Q: The target is a type II toxin-antitoxin system HicB family antitoxin from Caulobacteraceae.

Target sequence: MTHYIALIHKDNESDYGVSFPDFPGCISAGPTLEEARRMGAEALALHIEGMVEDGDAIPEPSGLDAVMHDPDNRDGVAILIPAEVKAKSVRVNVTLPQDALQAIDRYAEAHGLTRSGFLVTAARRMMEHEAA

Starting nanobody: QVQLQESGGGLVQAGGSLRLSCAASGRTDSILSMGWFRQAPGKEREFVAAVLISSGRPYYADSVKGRFTISRDNAKNTVFLQMNSLKPEDTAVYYCAGKVRERSGDRYKFSIYWGKGTQVTVSS

Folding the sequences together gives this model.
């Protein structure tokens, strides 16, 4: 779970505005602070989902000092909003030896994973086992 | 539905200026923000500037800050992008974008509507 800084602005007695300095163009609003936070989190999740689908790199979170260095940000209230990167799932067909498939399914069930979840986790671990 | 119509693109020499316009029609009361993205050949689309409709607060990409100004005409549902001190690197198709908040039965959903784009070419 990664957290990004959101800036909350309220001008002219309208909705609370929400922006994300790490994601230019990701802005939202809400009628109360609580709703602005909630709706901002949904806007960020959809923005990130679109970036992932387009193959764009997801920026690392900026620190508060970096964000507040910009004078345009100083009249905002900074909050942390959690973000989850969700890759788009693609259906594929694979052929596996029957005994291997049974072992995979038994292991996955014992560990609270789906078949697909296990396969992705195992593949990622194998690829990451390469030195650093 | 929201429809976006851009205008104002063209050819200009480096150091020159252009002003882009984007008029929104349709369900304009559901628009949260309007702004501009650009895409040069072989590059990813990048954010340029946007304005929140409710507050008028502008936001800019670092690459254009100080050179570009976005503004909104409340009466016409139109946003303008004044582009000054143009550089060859600003050459791109500029797309107007409107972010709309819609209710989809369970939660708010965001939709982005795009204009057709207008070419800006900055010659050296």
């Amino acid at each position: 779970m990664t957290h990004y800084i959101a800036l909350i602005h309220k001008d002219n007695e309208s909705d609370y505005g929400v922006s994300f300095p790490d994601f230019p163009g990701c802005i939202s609003a809400g009628p109360t602070l609580e709703e602005a936070r909630r709706m901002g989190a949904e806007a960020l999740a959809l923005h990130i989902e679109g970036m992932v689908e387009d193959g764009d790199a997801i920026p690392e979170p900026s620190g508060l000092d970096a964000v507040m260095h910009d004078p345009d940000n100083r009249d905002g209230v900074a909050i942390l909003i959690p973000a989850e990167v969700k890759a788009k799932s693609v259906r594929v067909n694979v052929t596996l030896p029957q005994d291997a498939l049974q072992a995979i399914d038994r292991y996955a069930e014992a560990h609270g994973l789906t078949r697909s979840g296990f396969l992705v986790t195992a593949a990622r671990r194998m690829m990451e086992h390469e030195a650093a | 539905q929201v429809q976006l119509q851009e205008s104002g693109g063209g050819l200009v020499q480096a150091g020159g200026s252009l002003r882009l316009s984007c008029a929104a029609s349709g369900r304009t009361d559901s628009i949260l923000s309007m702004g501009w993205f650009r895409q040069a050949p072989g590059k990813e689309r990048e954010f340029v500037a946007a304005v929140l409709i409710s507050s008028g607060r502008p936001y800019y990409a670092d690459s254009v800050k100080g050179r570009f100004t976005i503004s909104r005409d409340n009466a016409k549902n139109t946003v303008f992008l004044q582009m000054n001190s143009l550089k060859p690197e600003d050459t791109a198709v500029y797309y107007c974008a409107g972010k709309v908040r819609e209710r989809s039965g369970d939660r708010y959903k965001f939709s982005i509507y795009w204009g057709k784009g207008t070419q800006v070419t900055v010659s050296s």

A: Every structure and outcome here is a computed prediction, and none comes from an experiment.

Q: Numbering each chain sequentially, what happens when the binder's CDR2 takes serine 55 to threonine and tyrosine 59 to lysine?

A: The modelled interface deteriorates. The swaps add a methyl group and trade an aromatic ring for a positive charge, but neither this candidate nor the starting design docks reliably, so contacts cannot explain the difference.

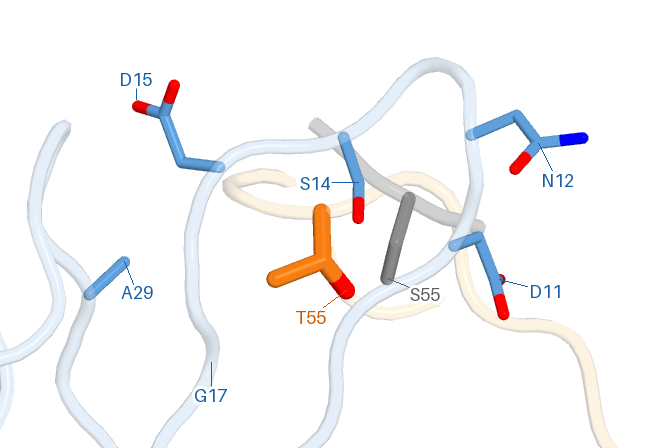
Serine 55 to threonine is shown with target Asp11, Ser14 and Asp15, with the old side chain gray, the new one orange and target residues blue. These views use one predicted model apiece and draw its polar contacts as dashes; the description keeps to bonds found in a majority of the models.

Q: What about leucine 52 to isoleucine in CDR2, with arginine 107 to tyrosine in CDR3?

A: Against the starting design, the modelled interface deteriorates. One side chain branches closer to the backbone and the other loses its charge, and the binder's placement remains uncertain.

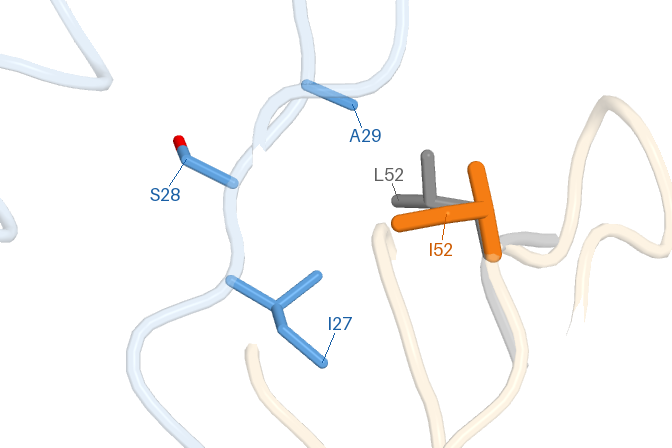
Leucine 52 to isoleucine is shown with target Ile27, Ser28 and Ala29, the old binder overlaid on the new pose.

Q: And tyrosine 59 to asparagine, with phenylalanine 110 to tryptophan in CDR3?

A: This pair also makes the modelled interface deteriorate. A small amide replaces one ring and a bulkier ring replaces the other, without yielding a trustworthy pose.

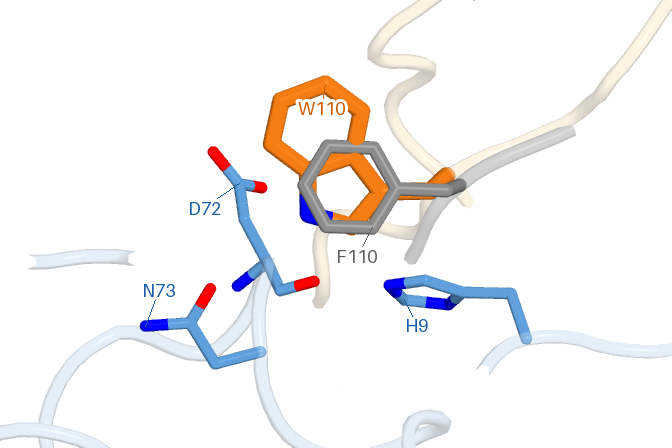
Phenylalanine 110 to tryptophan is shown with target His9, Asp72 and Asn73, the old binder overlaid on the new pose.

Q: Suppose the swaps are arginine 57 to asparagine in CDR2 and phenylalanine 110 to tyrosine?

A: The modelled interface deteriorates. CDR2 loses a positive charge and CDR3 gains a hydroxyl, but neither position has dependable contacts to interpret.

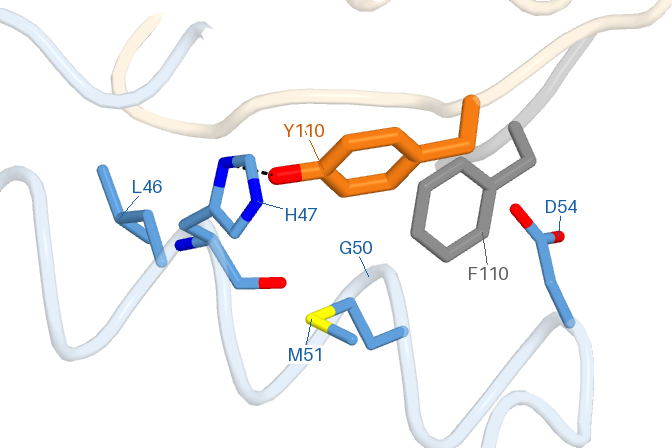
Phenylalanine 110 to tyrosine is shown with target Leu46, His47 and Met51, the old binder overlaid on the new pose.

Q: How do valine 51 to isoleucine and arginine 57 to lysine fare, both in CDR2?

A: Conservative as they are, the modelled interface deteriorates. They preserve hydrophobic character and positive charge, respectively, and the docking stays unresolved.

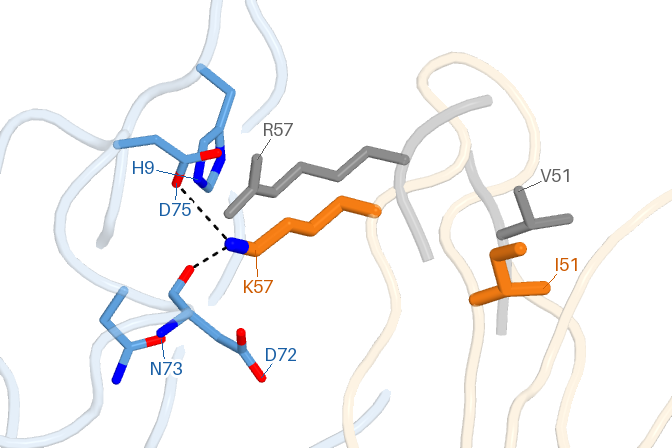
Arginine 57 to lysine and valine 51 to isoleucine are shown with target His9, Asp72 and Asp75.

Q: What comes of arginine 57 to alanine with tyrosine 59 to methionine?

A: A deterioration of the modelled interface. CDR2 gives up a charge and a ring for nonpolar side chains, with no credible pose to show why that hurts.

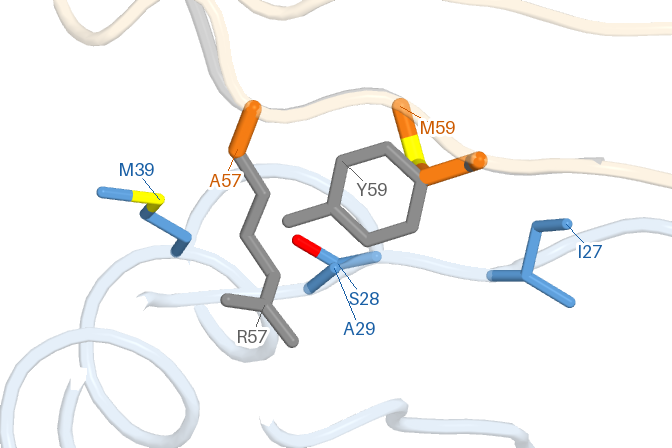
Arginine 57 to alanine and tyrosine 59 to methionine are shown with target Ile27, Ser28 and Met39, the old binder overlaid on the new pose.

Q: And arginine 57 to leucine with phenylalanine 110 to tyrosine?

A: Again the modelled interface deteriorates. A hydrophobic residue at 57 and a hydroxyl at 110 leave the placement in doubt, and the starting design remains the best design so far.

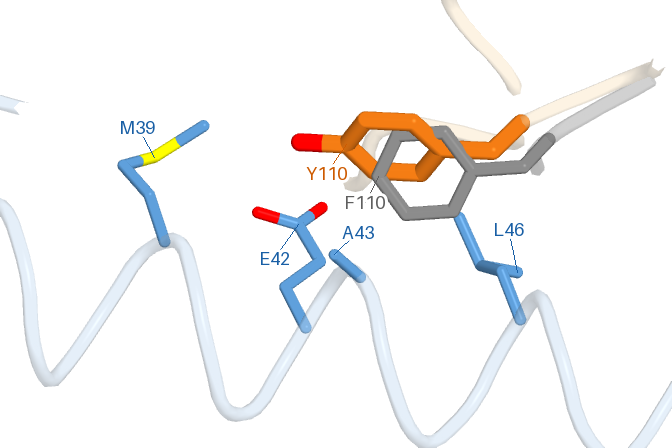
Phenylalanine 110 to tyrosine is shown with target Met39, Glu42 and Leu46, the old binder overlaid on the new pose.

Q: What happens with arginine 107 to glutamate and phenylalanine 110 to leucine?

A: The modelled interface improves greatly, and both swaps carry forward. The binder now settles into a defined position. Its Leu110 rests against Met39, Glu42 and Ala43 on a target helix, and its backbone hydrogen-bonds to Glu42. Leucine may fit this surface better than a rigid ring. Glu107 has no lasting contact with the target, but the charge reversal could act indirectly, so neither swap gets sole credit.

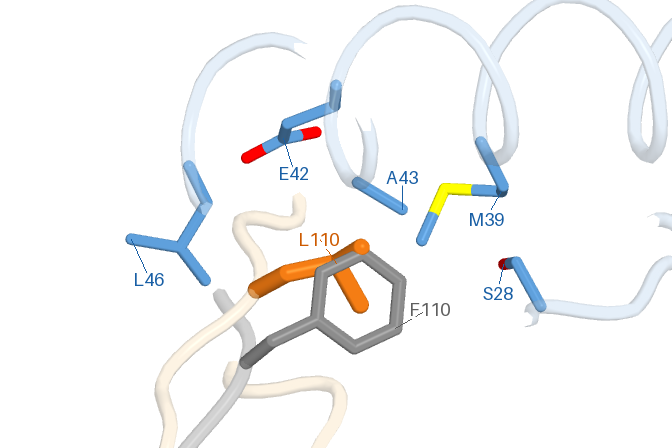
Phenylalanine 110 to leucine is shown with target Met39, Glu42, Ala43 and Leu46.

Q: On that design, what do leucine 32 to isoleucine in CDR1 and isoleucine 112 to arginine in CDR3 do?

A: The modelled interface improves, making this the best design so far. Leu32 only grazes target Ser28, Ala29 and Met39, whereas Ile32 sits firmly against Ser28 and Met39. Position 112 exchanges a hydrophobic contact with target Leu46 for a hydrogen bond to His47. The binder's Leu110 picks up Leu46, and its Arg101 gains a salt bridge to Glu42. Closer packing and new polar bonds may both contribute.

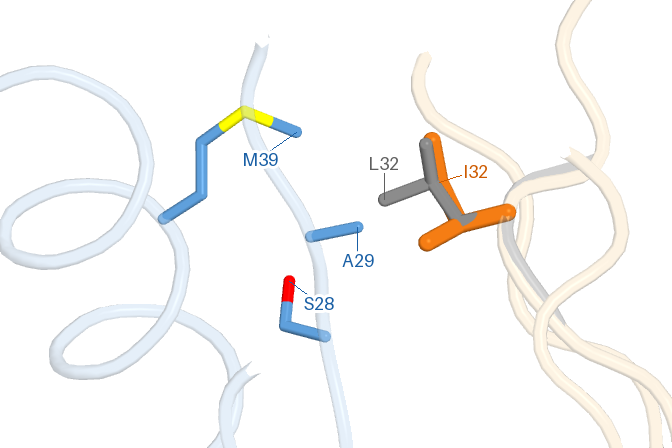
Leucine 32 to isoleucine is shown with target Ser28, Ala29 and Met39.

Q: What about valine 51 to phenylalanine with tyrosine 59 to alanine?

A: The modelled interface deteriorates sharply, and the binder no longer docks reliably. In the best design so far, Val51 just brushes target Ile27, while Tyr59 lies against Ser19 and Ile27 on the target's strands. Alanine cannot cover that surface, and phenylalanine may crowd position 51; either could be responsible.

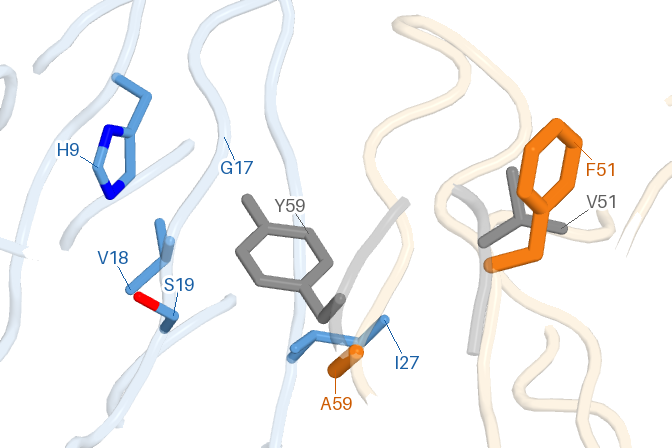
Tyrosine 59 to alanine and valine 51 to phenylalanine are shown with target Ser19 and Ile27.

Q: And arginine 57 to aspartate with leucine 110 to tyrosine?

A: There is a large deterioration in the modelled interface, and the pose becomes uncertain. Arg57 normally leans on target His9, hydrogen-bonds to it and forms a salt bridge with Asp75, which an aspartate would probably repel. Tyrosine may also be too bulky where Leu110 meets Glu42, Ala43 and Leu46.

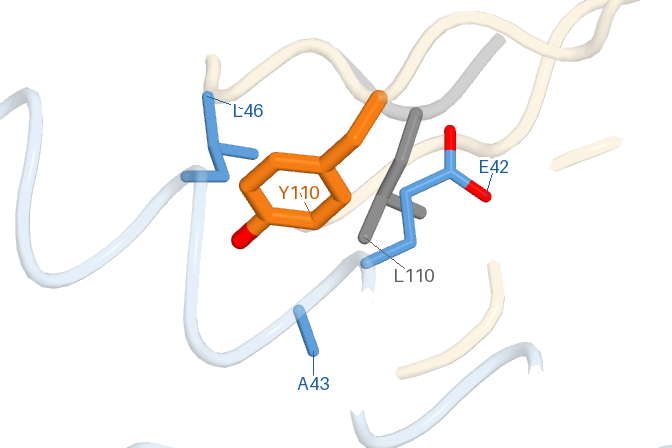
Leucine 110 to tyrosine is shown with target Glu42, Ala43 and Leu46, the candidate overlaid on the earlier design's pose.

Q: How does leucine 52 to isoleucine fare alongside arginine 101 to glutamine in CDR3?

A: The modelled interface deteriorates. Ile52 keeps leucine's contacts with target Ile27, Ser28 and Ala29. Gln101 still touches Met39 and removes a like-charge encounter with target Arg38, but loses the salt bridge to Glu42. That loss may matter, as may a subtly different fit at 52.

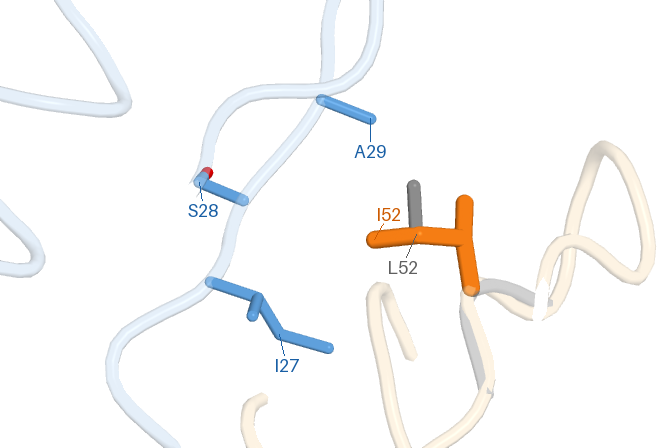
Leucine 52 to isoleucine is shown with target Ile27, Ser28 and Ala29, the old binder overlaid on the new pose.

Q: What if the swaps are leucine 52 to phenylalanine and tyrosine 59 to phenylalanine?

A: The modelled interface deteriorates greatly, and the binder shifts. Phe52 leaves target Ser28 and Ala29 for His9, Gly17 and Val18, keeping Ile27. Phe59 keeps Ser19 but trades Ile27 for His9. The binder's Ile32 gains Ala29, and its Ser54 moves its hydrogen bond to the backbone of Asp15 and touches Ser14. Both Arg101's salt bridge and Leu110's packing with Glu42 disappear, which suggests that reshaping CDR2 can unsettle CDR3.

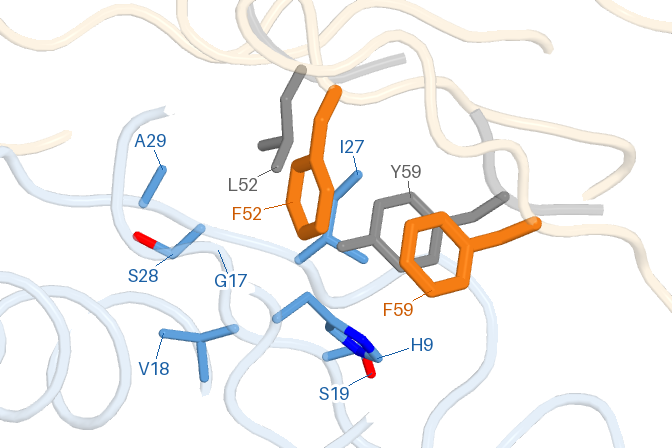
Leucine 52 to phenylalanine and tyrosine 59 to phenylalanine are shown with target His9, Gly17, Val18, Ser19 and Ile27.

Q: And tyrosine 59 to aspartate with arginine 101 to leucine?

A: With these, the modelled interface deteriorates severely and the pose moves. Asp59 touches target Ile27 and hydrogen-bonds to the backbone of Gly25, but loses Ser19. Leu101 retains Met39 without the Glu42 salt bridge, and Leu110 slips off Leu46. Like charges separate, binder Asp62 from target Asp70 and position 101 from Arg38, but apparently that cannot offset the losses.

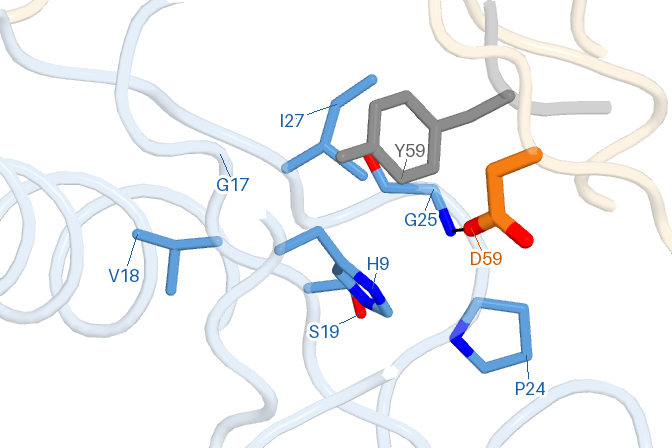
Tyrosine 59 to aspartate is shown with target Ser19, Gly25 and Ile27.

Q: What happens with serine 54 to arginine in CDR2 and lysine 99 to leucine in CDR3?

A: The modelled interface improves, and both swaps are kept. Where Ser54 hydrogen-bonds to Asp15 in a target loop, Arg54 lies against it and forms a salt bridge. Leu99 gives up lysine's hydrogen bond to the backbone of target Ile27 and nestles against Ser28. The binder's Ser33 now bonds to that backbone, Ile32 reaches Ala29, and framework Phe37 meets Gly25. Charge pairing and tighter strand packing plausibly outweigh the loss of the Arg101 salt bridge, the Arg112 hydrogen bond and Leu110's contact with Leu46.

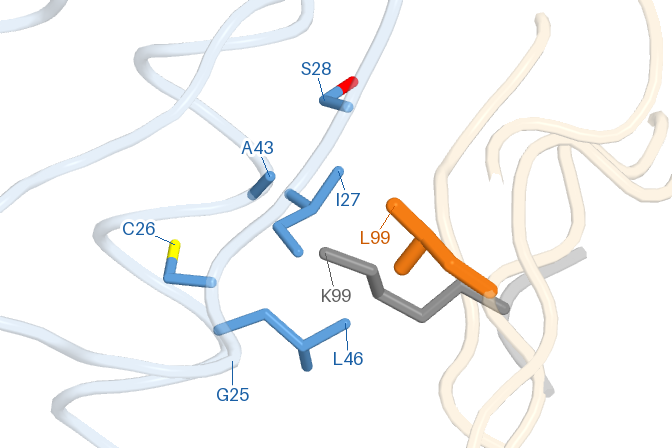
Lysine 99 to leucine is shown with target Gly25, Ile27 and Ser28.

Q: Which design is best overall?

A: That last candidate, whose modelled interface is confidently placed and greatly improved over the start. It carries Ile32, Arg54, Leu99, Glu107, Leu110 and Arg112.

Final sequence: QVQLQESGGGLVQAGGSLRLSCAASGRTDSIISMGWFRQAPGKEREFVAAVLIRSGRPYYADSVKGRFTISRDNAKNTVFLQMNSLKPEDTAVYYCAGLVRERSGDEYKLSRYWGKGTQVTVSS

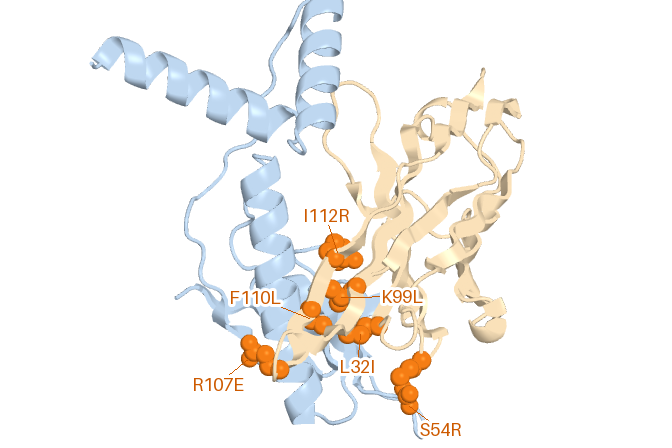
The whole final complex is shown with the target pale blue, the binder pale orange and side chains differing from the start as orange spheres.

Q: What does this target want from a binder?

A: The predictions favor covering the target's Ile27 to Ala29 strand with aliphatic side chains at binder positions 32, 52 and 99, while Ser33 bonds to its backbone. Tyr59 spans target Ser19 and Ile27, and framework Phe37 and Phe47 cover the loop around Gly25. Along the target helix, they favor leucine at 110 against Met39, Glu42 and Ala43, flanked by Arg101 on Met39 and Arg112 on Leu46. Arg101's salt bridge appears dispensable, since the best design lacks it.

They also favor positive charges facing the target's aspartates: Arg54 with Asp15, Arg57 with Asp75 and framework Lys65 with Asp72. Binder Glu44 and Asp62 remain near the like-charged target Asp56 and Asp70, and swaps there are untested.

The predictions argue against aromatic rings at 51, 52 or 110, and against replacing Arg57, Tyr59 or Arg101. Because every swap comes paired with another, these preferences are inferences about each position.